Improving an antibody Fv against a Vibrio DUF3024 protein

The target is a DUF3024 domain-containing protein from Vibrio, or possibly one domain of it: MSVSQMAIGRLYKSIELLCGQRNANVSVELGKCLYEPLEDGIELYQAHFLLDSQHSEYTSPVAKISYDSQSQLWQFYVPKSGDDELTWVPYQALPTTNNLENILDLLESDPSGCFWS

The starting Fv has a heavy chain (HC) and a light chain (LC), each numbered sequentially rather than by an antibody scheme: VH: DVQLQESGPSLVKPSQTLSLTCSVTGDSVGIGRRSWIRKFPGNRLEYMGYVSFPGETNYNPSLKSRISITRDTSKNQYYLDLNSVTTEDTATYYCANFPGDYWGQGTLVTVSA VL: DIVLTQSPATLSVTPGNSVSLSCRASQSVNQILHWYQQKSHESPRLLIKYTDMSESGIPSRFSGSGSGTDFTLSINSVETEDFGMYFCQQAGYNSQTFGGGTKLEIK

Folding the sequences together gives this model.
């Protein structure tokens, strides 16, 4: 198993755990953590729905994490505000890291309050 | 709690289109990946495809252009259409979530003249 | 396409004994391998996700292991409620396939 395959497997398991913990502790009105697997990473979303059937549900992008096997660095992206089309831009406070836990800690702590709003 | 239930005809004639509905309660079909899986006689499972919450579809290549999976968030349902069926399409059909934590009860569809 | 080969096809066991079920992939599945149980007249039930993560509510006697192409579902001290079919599934980025299943039956 290649270094890249091991890194992606660890990412998937970590994100499944992160979403599971959030979903166990967060009411449906605050959103549900979801992720979409990618070949080289994941895209993280938050889904909202109201319990009454008269309101639309919606999903919003939260983050994208990918692994660059050449540099052996994790790439951390957030959605660009103000665009109709989803565009991923580097997270300014930590655009790359060699330690996935740094990204996971930021997602869990949400120091700016912008990931899980 | 989340519940999924399949509904549709139990008997379909060869060359017709098989159409099934998955009704969902306790969750929204606009949220999460929504799958169809079937079990053939002899206990062989086949993943048929999904529609995802971003709106993309992914289909088993063996079903090629015969399959369509769609959803209707206003009814909280999603659908399977399988065109041009043959007796080889006789199976129990299931709807399921990602990663497979919730499944419907299954519906047996027989394709016979 | 990725082929999953499950062995044995049928496994007869006396309750209280431990068993291991094998799932072998035709190529590496990048840890994205799930295990399901299906009892008679029931829908499949997710037991283990991502090779070794137990789904909520699954008894601790079920565990998963493996890497690359070789994966194992272990059941310590089989109980009478455990008899039925067991399937592995790989759920890669562009491909999702099931193994042929192992039938666990009373000896």
């Amino acid at each position: 198993m290649s270094v890249s395959q091991m890194a992606i497997g660890r990412l998937y398991k970590s994100i499944e755990l992160l979403c599971g913990q959030r979903n166990a502790n967060v009411s449906v009105e605050l959103g549900k953590c979801l992720y979409e697997p990618l070949e080289d990473g994941i895209e993280l979303y938050q889904a909202h729905f109201l319990l009454d059937s008269q309101h639309s549900e919606y999903t919003s992008p939260v983050a994208k994490i990918s692994y660059d096997s050449q540099s052996q660095l994790w790439q951390f992206y957030v959605p660009k505000s103000g665009d109709d089309e989803l565009t991923w831009v580097p997270y300014q406070a930590l655009p790359t890291t060699n330690n996935l836990e740094n990204i996971l800690d930021l997602l869990e702590s949400d120091p700016s309050g912008c990931f899980w709003s | 709690d989340v519940q999924l239930q399949e509904s549709g005809p139990s008997l379909v004639k060869p060359s017709q289109t098989l159409s099934l509905t998955c009704s969902v309660t306790g969750d929204s079909v606009g949220i999460g990946r929504r799958s169809w899986i079937r079990k053939f006689p002899g206990n062989r499972l086949e993943y048929m495809g999904y529609v995802s919450f971003p709106g993309e579809t992914n289909y088993n290549p063996s079903l090629k252009s015969r399959i369509s999976i769609t959803r209707d968030t206003s009814k909280n349902q999603y659908y399977l259409d399988l065109n041009s069926v043959t007796t080889e399409d006789t199976a129990t059909y299931y709807c399921a979530n990602f990663p497979g934590d919730y499944w419907g009860q299954g519906t047996l569809v027989t394709v016979s003249a | 396409d990725i082929v999953l080969t499950q062995s044995p096809a049928t496994l007869s066991v006396t309750p209280g004994n431990s068993v291991s079920l094998s799932c072998r992939a035709s190529q590496s599945v990048n840890q994205i391998l799930h295990w399901y149980q299906q009892k008679s007249h029931e829908s499949p039930r997710l037991l283990i996700k991502y090779t070794d993560m137990s789904e909520s509510g699954i008894p601790s006697r079920f565990s998963g292991s493996g890497s690359g192409t070789d994966f194992t579902l272990s059941i310590n001290s089989v109980e009478t409620e455990d008899f039925g079919m067991y399937f592995c599934q790989q759920a890669g980025y562009n491909s999702q396939t099931f193994g042929g299943g192992t039938k666990l039956e009373i000896k």

All structures and outcomes here are computed rather than measured, so effects on binding are only plausible predictions.

The LC lies along the target helix carrying Y12, K13 and E16, and its CDR-L3 reaches target P37 to E39. The HC covers the target strand from K32 to P37. Each trial alters the best design so far, called the template.

Trial 1. LC Y93→K replaces a CDR-L3 ring that rests on target P37, L38 and E39. The design ranks about the same, and the template stays. Lysine keeps only the L38 contact, which suggests that the ring is dispensable.

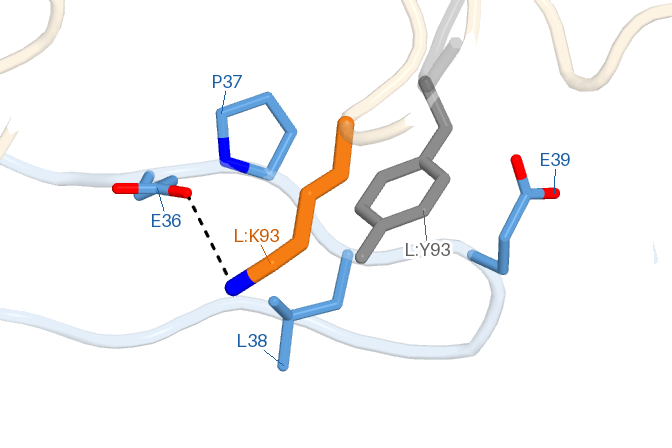
LC Y93→K beside target P37, L38 and E39, with the old side chain gray, the new one orange and target residues blue. Each close-up shows one of several predicted models, with close polar atoms joined by dashes; a bond that most other predictions lack is treated as absent in the text.

Trial 2. HC I31→F enlarges a CDR-H1 residue touching target L34, while LC Y93→P replaces the ring against target P37 to E39. The modelled interface improves, and both replacements enter the template. HC F31 keeps target L34 and adds A47, H48 and E57, while LC P93 meets target P37 and L38. Broader packing or a stiffer loop could be responsible; the trial cannot separate them.

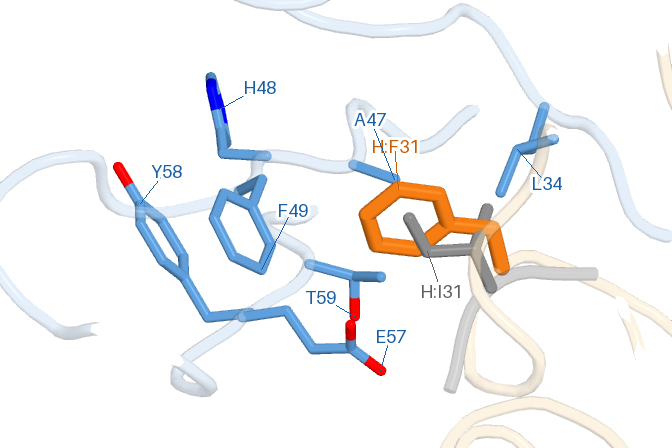
HC I31→F among target L34, A47, H48 and E57.

Trial 3. LC D52→L replaces a CDR-L2 aspartate that forms a salt bridge with target K13. The design ranks far worse and is dropped. Leucine still touches the lysine, but packing apparently cannot substitute for the opposite charge.

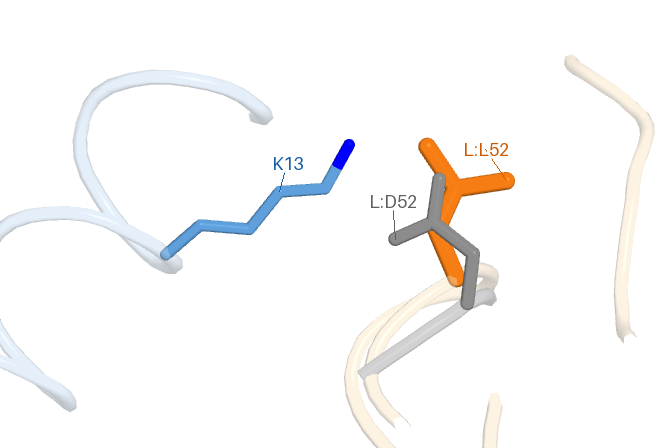
LC D52→L beside target K13.

Trial 4. HC D27→A shortens the CDR-H1 residue that forms a salt bridge with target K32. The modelled interface deteriorates, so the template keeps its aspartate. Alanine makes no lasting contact, and the missing charge pair is the likely cost.

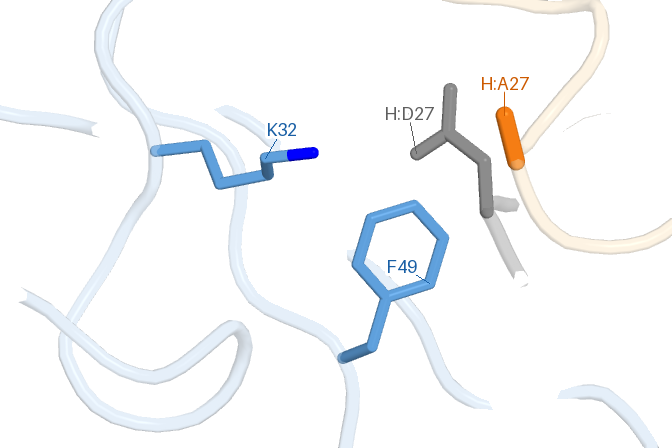
HC D27→A near target K32 and F49.

Trial 5. HC G30→K and LC V29→W enlarge two residues that only graze the target, the first at E57 and T59, the second at M1. The ranking hardly moves, and neither is kept. Both new side chains remain marginal, so the added bulk seems to find little to hold.

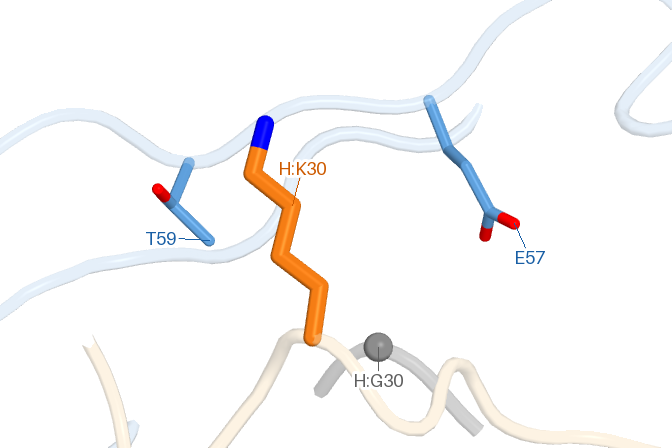
HC G30→K near target E57 and T59.

Trial 6. HC D27→Q and LC D52→Y neutralize the partners of target K32 and K13, respectively. This variant ranks far worse and is discarded. It cannot be placed reliably on the target, so its contacts are unknown. Losing both salt bridges is a plausible cause, given trials 3 and 4.

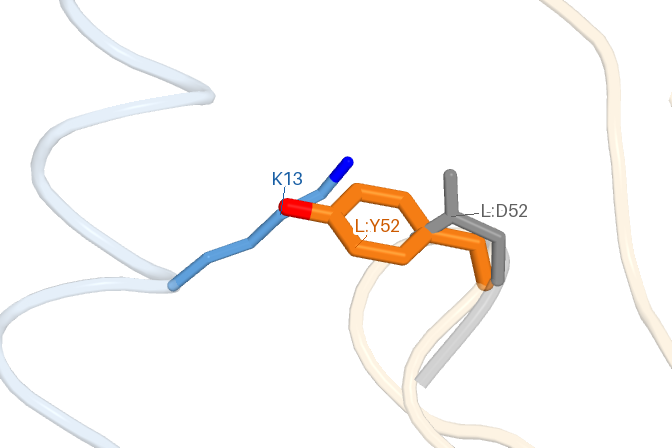
LC D52→Y near target K13, with the variant laid onto the template's pose.

Trial 7. HC F98→H changes the CDR-H3 ring lying on target Y35 and P37, and LC D52→I replaces the partner of target K13. The modelled interface deteriorates sharply, leaving the template in place. The binding pose becomes uncertain. Loss of the aspartate could be enough to explain this, so the histidine's own effect is unknown.

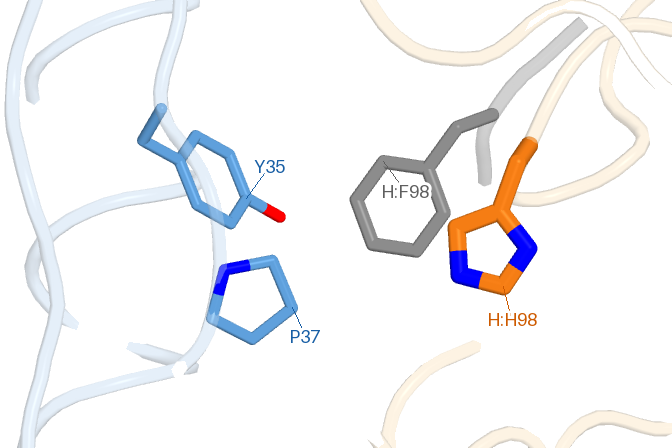
HC F98→H near target Y35 and P37, superimposed on the template's pose.

Trial 8. LC Y50→D replaces a CDR-L2 tyrosine that packs against target Y12, K13 and E16 and hydrogen-bonds to target Y35. The result ranks far worse and is not kept. No dependable pose emerges. Aspartate is probably too short to link helix and strand, and it would bring negative charge near target E16.

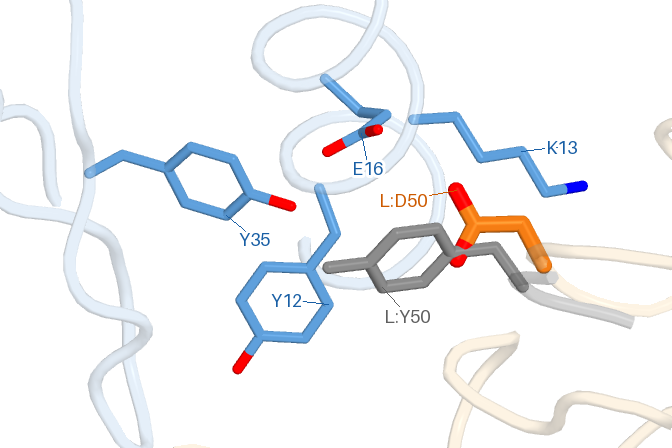
LC Y50→D near target Y12, K13, E16 and Y35, superimposed on the template's pose.

Trial 9. HC P54→R changes a CDR-H2 residue with no lasting target contact. The design ranks better and becomes the template. Arginine lies against target Y45 and hydrogen-bonds to it, while HC F31 trades packing on target L34 for a backbone hydrogen bond to target K32. The longer reach probably helps, though removing proline may also relax the loop.

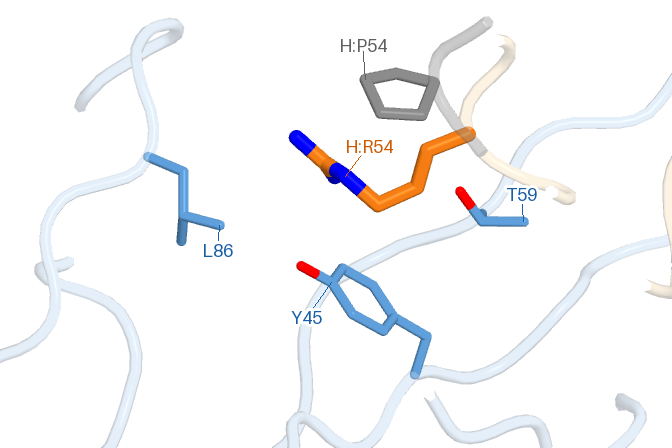
HC P54→R near target Y45, T59 and L86.

Trial 10. HC F53→Y adds a hydroxyl to a CDR-H2 ring touching target L34, Y35, E36 and Y45, and HC F98→L replaces the ring on target Y35 and P37. The modelled interface deteriorates greatly, and both are rejected. The leucine loses steady contact, the tyrosine loses target E36, and the hydrogen bonds from trial 9 disappear. Weaker packing in CDR-H3 is a reasonable suspect, but neither replacement is tested alone.

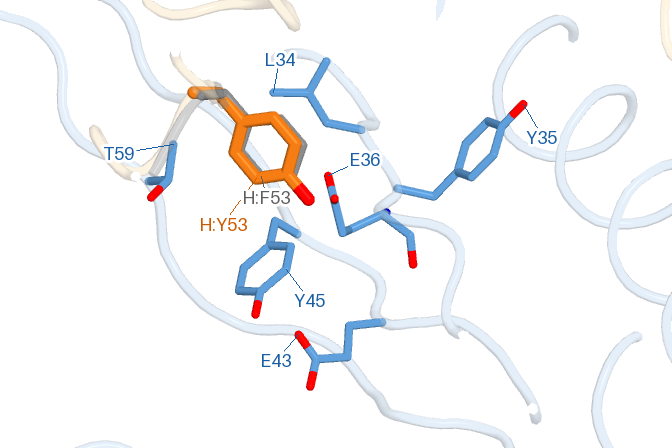
HC F53→Y among target L34, Y35, E36 and Y45.

Trial 11. LC G92→Y puts a ring on a CDR-L3 position that has no steady target contact. It ranks worse, so glycine stays. Tyrosine packs against target E39 and hydrogen-bonds to its backbone, while HC F31 loses its bond to target K32. These contacts do not clearly explain the decline; the loop may need glycine's flexibility.

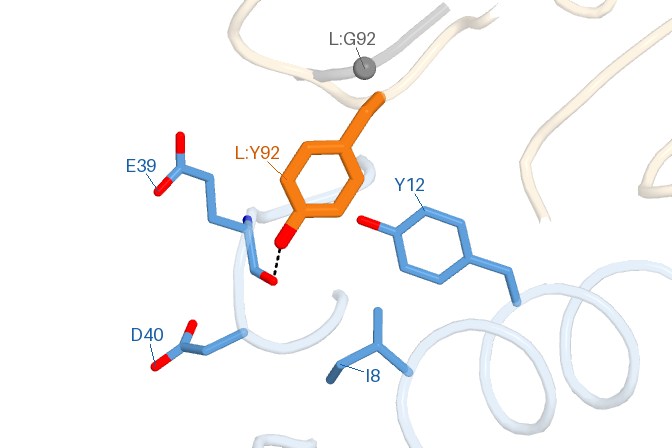
LC G92→Y near target I8, Y12, E39 and D40.

Trial 12. HC D27→S replaces the partner of target K32, and LC N94→D changes a CDR-L3 amide that hydrogen-bonds to target E39. The modelled interface deteriorates, and the template is retained. Serine makes no steady contact, and the new aspartate sits near the like-charged glutamate. Both look unfavorable, although trial 4 suggests the lost salt bridge alone could account for it.

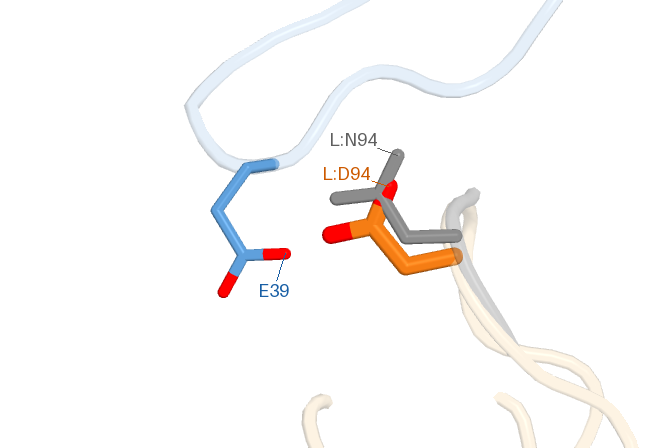
LC N94→D beside target E39.

Trial 13. In CDR-H1, HC S28→D replaces a serine hydrogen-bonded to target E57, and HC G32→S replaces a glycine that brushes target L34. The ranking is essentially unchanged, and neither goes forward. The aspartate only skims target H55 and the new serine has no lasting contact, suggesting that the original hydrogen bond contributes little.

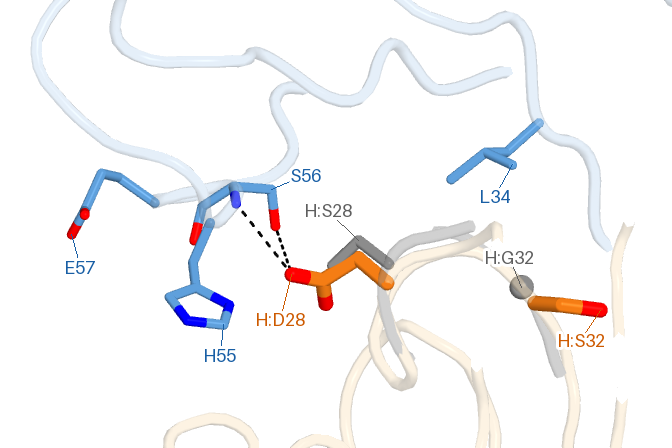
HC S28→D and HC G32→S near target L34, H55 and E57.

Trial 14. HC F53→I replaces the ring on target L34, Y35, E36 and Y45, while LC V29→I enlarges a residue grazing target Q5. The modelled interface improves, and the pair joins the template. HC I53 gives up target Y35 but gains T59 and a backbone hydrogen bond to E36. HC F31 shifts onto target L34, Y58 and T59, losing H48 and its bond to K32, and HC R54 loses its hydrogen bond to target Y45. LC I29 stays marginal, so a closer HC fit is the likelier explanation, though unproven.

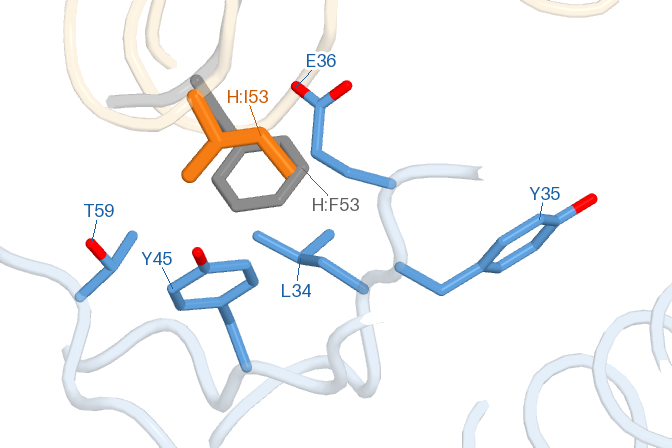
HC F53→I among target L34, Y35, E36, Y45 and T59.

Trial 15. HC R33→K alters a CDR-H1 salt bridge partner of target E36, and HC R54→H replaces the arginine lying on target Y45 and L86. The design ranks worse and is set aside. Lysine keeps the charge but loses the bridge, while histidine packs and hydrogen-bonds with target Y45 but misses L86. Arginine's reach may matter at either position.

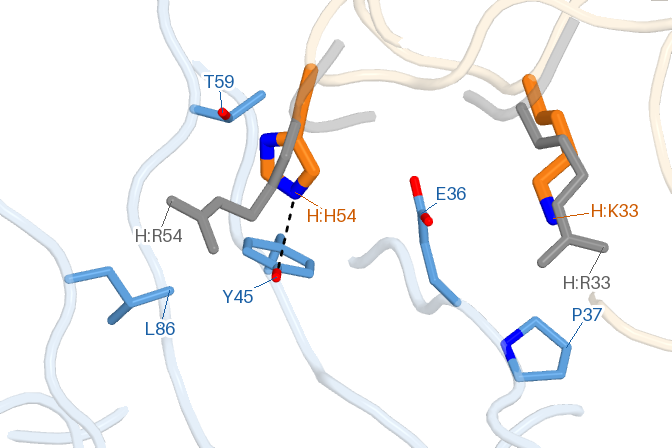
HC R33→K and HC R54→H near target E36, P37, Y45 and L86.

Trial 16. HC S52→N enlarges a CDR-H2 residue in faint contact with target E36. The modelled interface holds level, and the template stands. Asparagine packs against the glutamate, but lost contacts with target Y58 and L86 elsewhere may offset this.

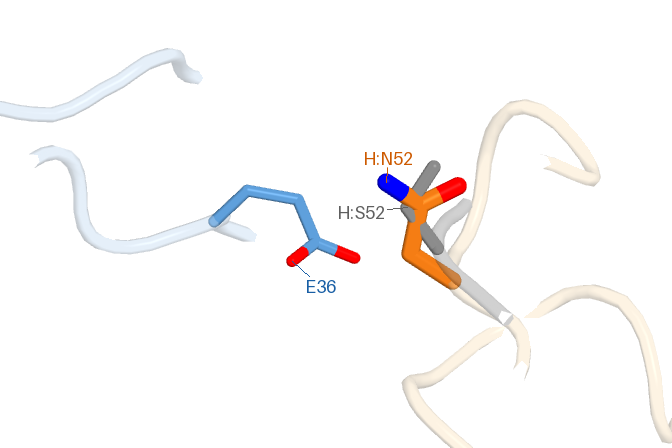
HC S52→N beside target E36.

The best design is the template from trial 14, carrying HC I31→F, F53→I and P54→R with LC V29→I and Y93→P. It ranks far better than the start, and its interface is confidently predicted.

Its sequence is: VH: DVQLQESGPSLVKPSQTLSLTCSVTGDSVGFGRRSWIRKFPGNRLEYMGYVSIRGETNYNPSLKSRISITRDTSKNQYYLDLNSVTTEDTATYYCANFPGDYWGQGTLVTVSA VL: DIVLTQSPATLSVTPGNSVSLSCRASQSINQILHWYQQKSHESPRLLIKYTDMSESGIPSRFSGSGSGTDFTLSINSVETEDFGMYFCQQAGPNSQTFGGGTKLEIK

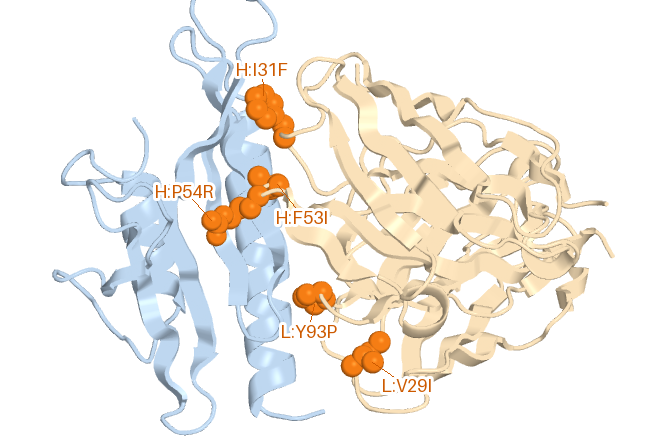
The final complex, with the target pale blue, the binder pale orange and the changed side chains as orange spheres.

On the target's helix, the predictions most clearly favor tyrosine at LC 50, bridging to target Y35, and aspartate at LC 52, paired with target K13. Along the strands, they favor aspartate at HC 27 for target K32 and arginine at HC 54 against target Y45 and L86. Paired replacements give less certain support to phenylalanine at HC 31 and isoleucine at HC 53 around target L34 and T59, phenylalanine at HC 98 on target Y35 and P37, and arginine at HC 33 for target E36.

LC 93 appears tolerant, and extra bulk at HC 30 and LC 29 brings no evident gain. The predictions argue against neutralizing the two aspartates, placing a ring at LC 92 and, more tentatively, adding negative charge beside target E16 or E39.